The target is a DUF3892 domain-containing protein from Bacillus.

Target sequence: MEVEYLVGVQKNAFGEIMNFQTSSGRIISYRKAVQEIEDGLLSGYDLIPSHQSLPRIHAINMDNGLMNELPPF

Starting minibinder sequence: SLLRRTRRRLSFFQDIANLLVRLVNRAQRIEARIPKGDRRGQRRIGIIPIILTISQEIVAAIIDKLDDLVRALEAQ

Here is the predicted structure of the unmutated complex.
């Protein structure tokens, strides 16, 4: 059923990712994307610890793994 | 078909999400244009960054609640 991946990003004025679009077309916050990766609902990502309150999302099977490279929506 | 119905619901919620992001970006660009001296001349210089941070957290919560609603409707 049910495993998805991230296909797009919305960024704030500082270039930081606020929201993702999923492969089914859902729009979720960065925080919820982290939660869904932990829950196994989003496949193909690692969570990399950071000094900030939320870990960095890293795509295992993308070029650089950088989420900032996803197309804007 | 199934794809068409999903696209229609997501278009409505996507419009709401885009509006909220644009409001955050507009507020951030306005704050970035305030000269440092003018912000120090206002007694509440520290309040503007706090308000902007809260606004982004509120938008994230709204986005996630909208996602919860869409998923609940699709489960029916």
């Amino acid at each position: 059923m049910e495993v998805e991946y991230l296909v797009g990003v919305q960024k704030n004025a500082f270039g930081e990712i606020m929201n993702f679009q999923t492969s089914s077309g859902r729009i979720i916050s960065y925080r919820k994307a982290v939660q869904e990766i932990e829950d196994g609902l989003l496949s193909g990502y690692d969570l990399i610890p950071s000094h900030q309150s939320l870990p960095r999302i890293h795509a295992i099977n993308m070029d650089n793994g950088l989420m900032n490279e996803l197309p804007p929506f | 078909s199934l794809l068409r119905r999903t696209r229609r619901r997501l278009s409505f919620f996507q419009d709401i999400a885009n509006l909220l992001v644009r409001l955050v970006n507009r507020a951030q660009r306005i704050e970035a244009r305030i000269p440092k001296g003018d912000r120090r001349g206002q007694r509440r210089i520290g309040i503007i960054p706090i308000i902007l941070t809260i606004s982004q957290e509120i938008v994230a919560a709204i986005i996630d609640k909208l996602d919860d609603l869409v998923r609940a409707l699709e489960a029916q």

All structures and binding changes described here are computed predictions, not laboratory measurements.

What happens when the binder takes Ala17Leu in helix 1 and Ile63Val in helix 2? Ala17 rests against the target's Ile27, and Ile63 against both Ile27 and Ile28. Computed binding goes down, so the starting design remains the reference, the best design so far and the base for new edits. Val63 keeps both partners, while Leu17 finds no lasting contact. That points to the larger leucine as a poor fit, although the edits are not separated.

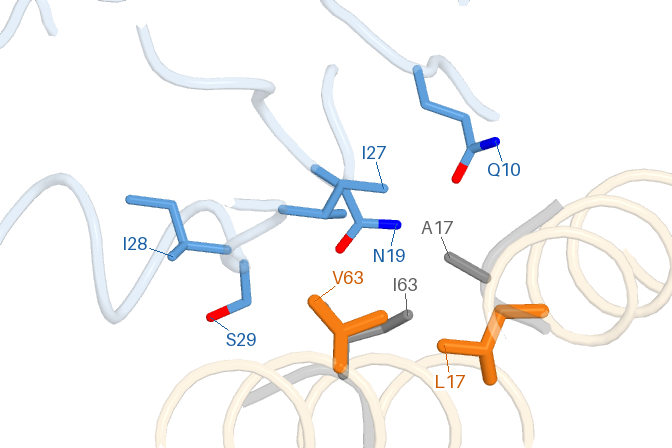
Ile63Val and Ala17Leu near target Gln10, Asn19, Ile27 and Ile28, with old side chains in gray, new ones in orange and target residues in blue. Each close-up shows one of several predicted models, with close polar atoms joined by dashes; the text follows the consensus of the predictions, so the two can differ.

How about Ile63Thr alone, which puts a smaller, polar residue against the target's Ile27 and Ile28? Computed binding goes up, and Thr63 enters the reference. The threonine only grazes Ile27, but the whole binder shifts. Its Val21 now meets target Ile27 and its Thr53 meets Asn12, while hydrogen bonds to target Gln10 and Lys11 drop away. Less bulk at position 63 may let the helices settle more favorably.

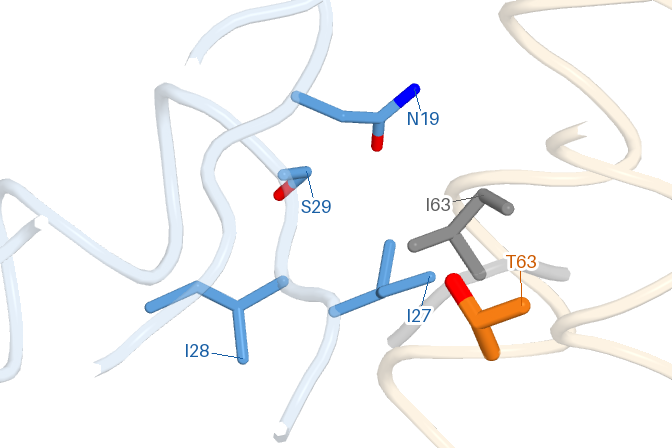
Ile63Thr beside target Asn19, Ile27, Ile28 and Ser29.

What does Arg22Met do in helix 1, where the arginine lies against target Ile27? It sends computed binding down, and Arg22 stays. The methionine contacts the target's Phe73 instead, an exchange that apparently fails to make up for losing the Ile27 contact or the positive charge.

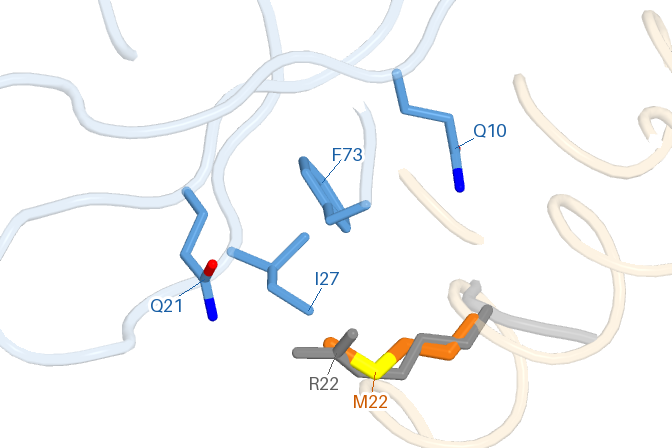
Arg22Met with the target's Gln10, Gln21, Ile27 and Phe73.

What if two hydrophobic residues turn polar, through Val21Gln and Ile50Thr? Val21 sits against target Ile27, and Ile50, in helix 2, just brushes target Phe14. Computed binding goes up sharply, and both edits are carried forward.

Gln21 lies along the target's Gln10 and hydrogen bonds to the backbone of Lys11, which a valine side chain cannot do. Nearby, binder Asn18 regains its hydrogen bond to Gln10, and binder Gln14 and Val24 pick up Ile27 and Asn12 respectively. Thr50 remains marginal, so Gln21 is the likelier contributor, though it is not tested alone.

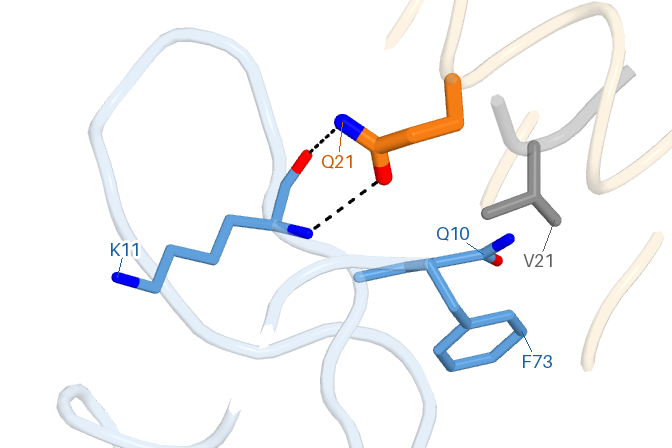
Val21Gln near target Gln10, Lys11 and Phe73, with the old binder laid onto the new pose.

Gly46 in helix 2 has no stable contact with the target, so what comes of Gly46Phe? Computed binding hardly moves, and the reference keeps its glycine. The new ring does reach the target's Phe14, but a contact with this loop residue may be too peripheral to add much.

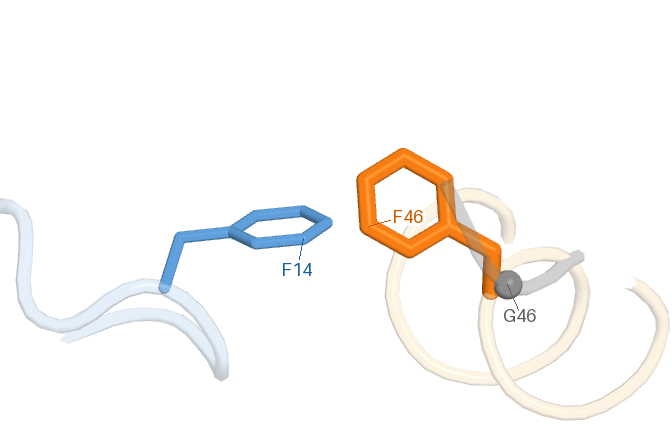
Gly46Phe and the target's Phe14.

How does the design respond to Gln56Thr, which shortens a helix 2 residue lying against target Asn12 and Met18? Computed binding goes down steeply, and the edit is dropped. The variant cannot be placed reliably on the target, so there are no new contacts to read. A short, branched threonine probably cannot span the surface that glutamine covers, and it is also less comfortable in a helix.

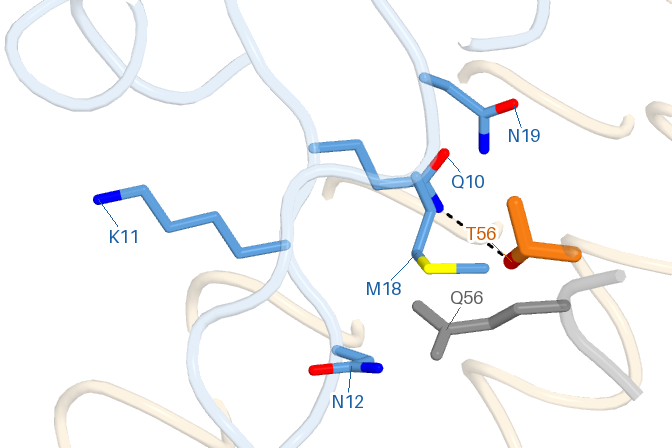
Gln56Thr with target residues including Asn12, Met18 and Asn19.

What is the effect of Gln14Tyr, at a helix 1 position that leans on target Ile27? Computed binding stays about level, leaving the reference unchanged. Tyrosine covers the target's Arg26 and Ile27 and hydrogen bonds to the Ile27 backbone, while binder Asp64 loses its packing against Ser29. The gains and the loss may cancel.

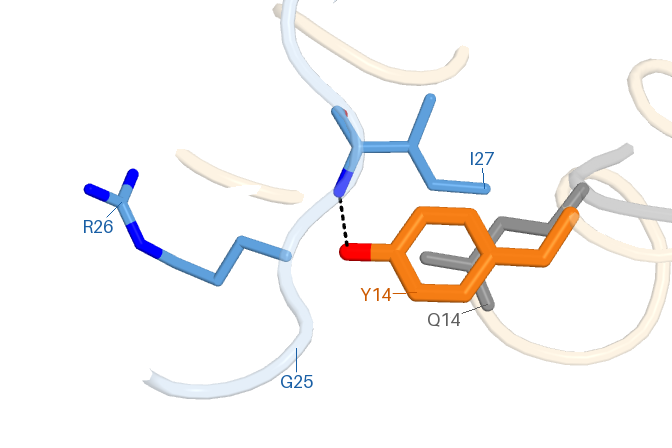
Gln14Tyr alongside target Gly25, Arg26 and Ile27.

What about Ala17Ser, now that the alanine only skims the target's Gln10 and Asn19? There is no real change in computed binding, and Ala17 is retained. Serine hydrogen bonds to both residues. Polar groups must give up water to pair with each other, which could explain why the new bonds bring no net gain.

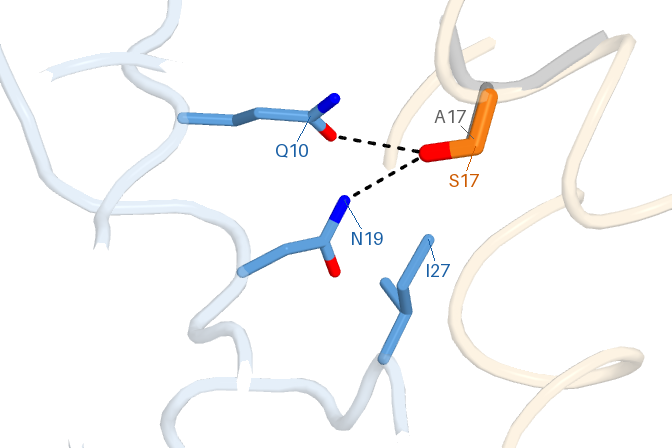
Ala17Ser near target Gln10, Asn19 and Ile27.

How do Gln21Lys, Ile45Thr and Glu57Gln fare together? Gln21 engages target Gln10 and the Lys11 backbone. In helix 2, Ile45 has no regular partner and Glu57 touches target Met18. Computed binding goes down a long way, and none of the edits is kept.

Thr45 and Gln57 have much the same contacts as their predecessors. Lys21, however, gives up the Lys11 bond and reaches toward target Asn19 and Ile27, and binder Asn18 loses its hydrogen bond to Gln10. New bonds form too, but this rearrangement along helix 1 is the most plausible cost.

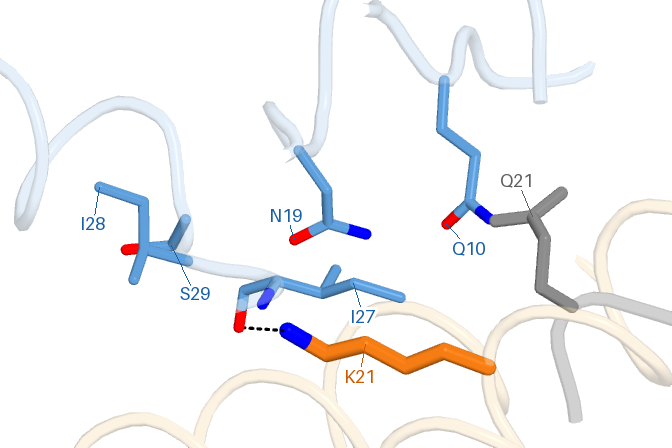
Gln21Lys among target Gln10, Asn19 and Ile27, with the old binder laid onto the new pose.

Where does pairing Gln21Tyr with Asp67Arg lead? Gln21 again starts against target Gln10 and Lys11, while Asp67 in helix 2 forms a salt bridge with target Arg26 and sits near the like-charged Glu36. This round takes computed binding far down, with no dependable binding geometry, and the reference stands. Tyrosine may be too bulky for the glutamine's place, and arginine may be repelled by Arg26. Either or both could be responsible.

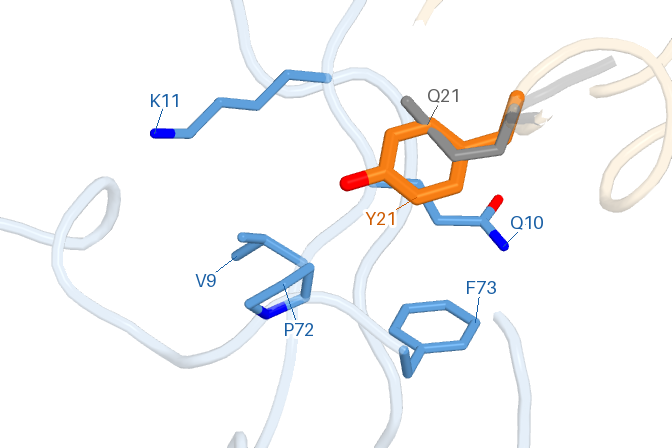
Gln21Tyr with target Gln10, Lys11, Pro72 and Phe73.

Does it matter if Thr53Ser removes a methyl group from a helix 2 residue resting on target Asn12? Computed binding is essentially unchanged, so Thr53 stays. Serine hydrogen bonds to Asn12 and touches target Phe14, while binder Gln28 loses its packing on Ala13. Either small hydroxyl residue seems to suit this loop.

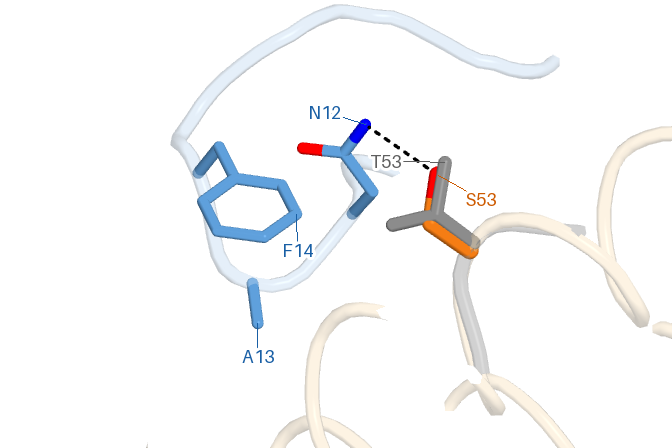
Thr53Ser beside the target loop of Asn12, Ala13 and Phe14.

What follows from Asp64Tyr in helix 2? The aspartate hydrogen bonds to both the side chain and backbone of target Ser29, and lies against Lys32. Computed binding goes down heavily, and the edit is discarded. No trustworthy arrangement of the complex emerges. A compact carboxylate is well suited to accepting hydrogen bonds next to a lysine, and a large, neutral ring probably cannot take over that job.

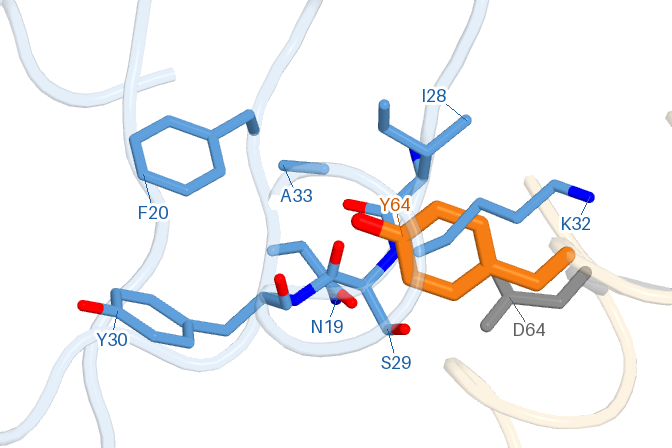
Asp64Tyr near target Ser29, Tyr30 and Lys32, with the variant laid onto the earlier design's pose.

What do Gln14Glu, Pro49Lys and Thr63Val do as a set? Gln14 contacts target Ile27, Thr63 only just reaches it, and Pro49 in helix 2 sits against target Ala13 and Phe14. Up goes computed binding, and all three join the reference.

Glu14 and Lys49 keep the old partners, and Val63 makes fuller contact with Ile27. The target's Lys32 also gains a backbone hydrogen bond with binder Asp64 and a salt bridge with Asp67. Valine offers a nonpolar surface at threonine's size, and replacing proline may steady the helix, but the credit cannot be assigned to any one edit.

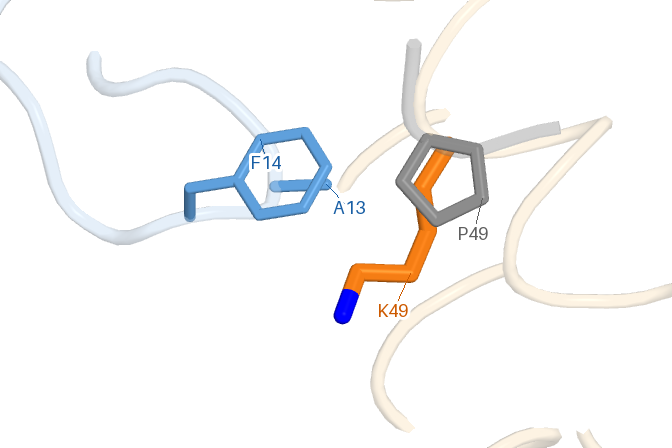
Pro49Lys next to target Ala13 and Phe14.

And the combination of Lys49Asp, Val63Ile and Asp67Glu? Lys49 touches target Ala13 and Phe14, Val63 touches Ile27, and Asp67 bridges Arg26 and Lys32, close to Glu36. Computed binding goes down, so the reference holds. Positions 49 and 63 keep their partners. Glu67 avoids Glu36 but pairs only with Arg26, and the backbone bond between binder Asp64 and Lys32 disappears. A looser hold on Lys32 is a reasonable explanation, though extra bulk at 63 or the reversed charge at 49 could contribute.

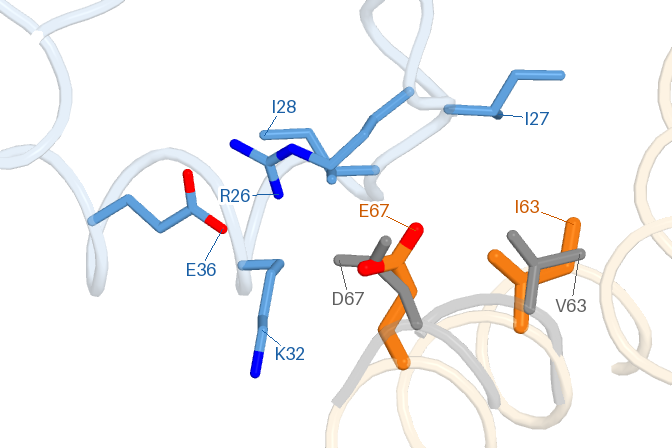
Asp67Glu and Val63Ile with target Arg26, Ile27, Ile28, Lys32 and Glu36.

What results from Val24Glu with Gln56Ile? Val24 in helix 1 lies against target Asn12 and Ala13, and Gln56 against Asn12 and Met18. Computed binding goes down by a wide margin, and neither edit survives. Glu24 keeps its neighbors and adds a hydrogen bond to the Ala13 backbone, whereas Ile56 holds Met18 but loses Asn12. The earlier Gln56Thr result casts suspicion on position 56, although partly burying a charge at 24 may also cost something.

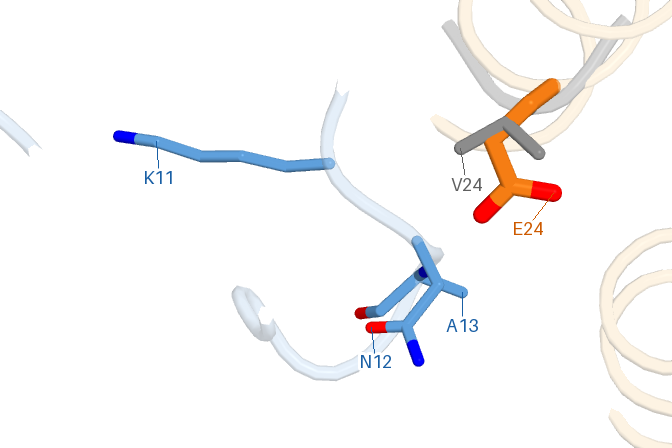
Val24Glu by target Lys11, Asn12 and Ala13.

How does Ala60Pro play out, at a helix 2 position in faint contact with target Asn19 and Ser29? Computed binding goes down, and alanine remains. Proline sits against Asn19, but binder Gln28, Thr53 and Glu57 lose their packing on Ala13, Asn12 and Met18 respectively. Proline lacks the backbone NH that helices rely on, so a distortion could account for these scattered losses.

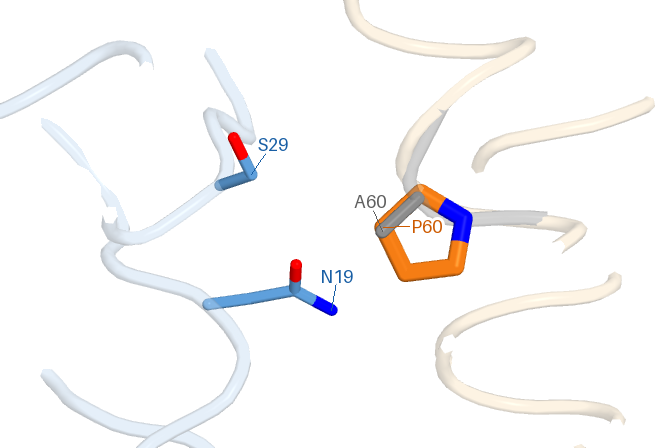
Ala60Pro near target Asn19 and Ser29.

What happens with Gln21Asp and Lys49Val? Gln21 meets target Gln10 and the Lys11 backbone, while Lys49 rests on Ala13 and Phe14. Computed binding goes down greatly, and both edits are set aside. The binder has no well-defined placement, so contacts cannot settle the cause. Aspartate is shorter than glutamine and lacks its hydrogen bond donor, which may cost the Lys11 bond, but valine could play a part too.

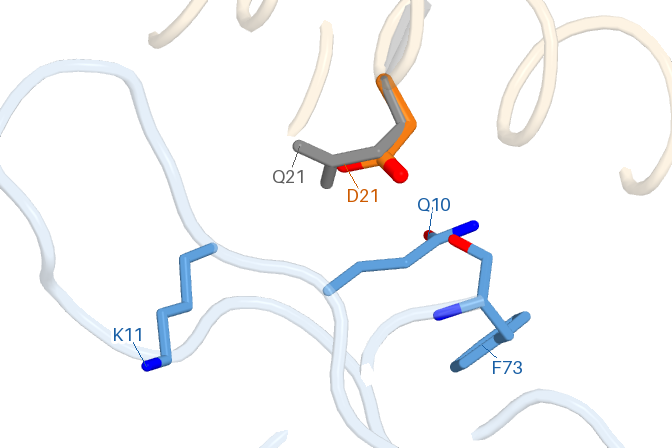
Gln21Asp near target Gln10, Lys11 and Phe73, with the variant laid onto the earlier design's pose.

The best design overall carries Gln14Glu, Val21Gln, Pro49Lys, Ile50Thr and Ile63Val, the last reached by way of threonine. Its computed binding is far above that of the start, and its interface is predicted with confidence.

Final sequence: SLLRRTRRRLSFFEDIANLLQRLVNRAQRIEARIPKGDRRGQRRIGIIKTILTISQEIVAAIVDKLDDLVRALEAQ

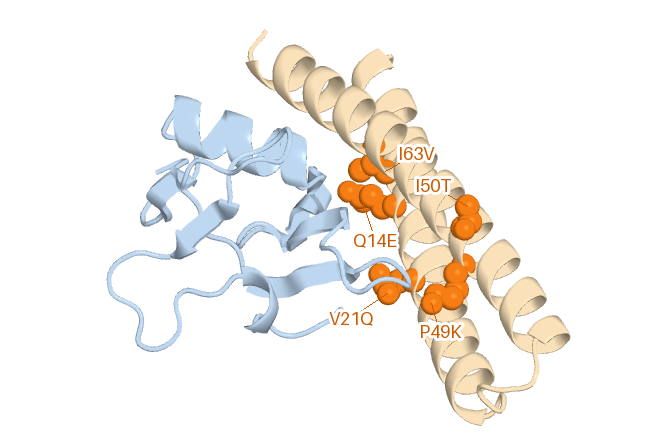
The final complex, with the target in pale blue, the binder in pale orange and side chains that differ from the start as orange spheres.

Against this target, the predictions favor two helices bearing polar side chains of well-matched length. The clearest cases are binder Gln56, lying across target Asn12 and Met18, and Asp64, hydrogen bonded to Ser29. They also favor designs with Gln21 reaching the target's Lys11 backbone and Asp67 bridging Arg26 and Lys32, though that evidence comes from combined edits. At position 63, facing target Ile27, a side chain smaller than isoleucine appears preferable. Binder positions 14, 46 and 53 allow some variation, and 17 accepts alanine or serine, but extra contacts at these sites do not by themselves raise computed binding.

The predictions argue against threonine or isoleucine at 56, a bulky ring at 64, proline at 60 and methionine at 22. They also disfavor the combinations that put leucine at 17, replace Asp67, or swap Gln21 for a charged or aromatic residue.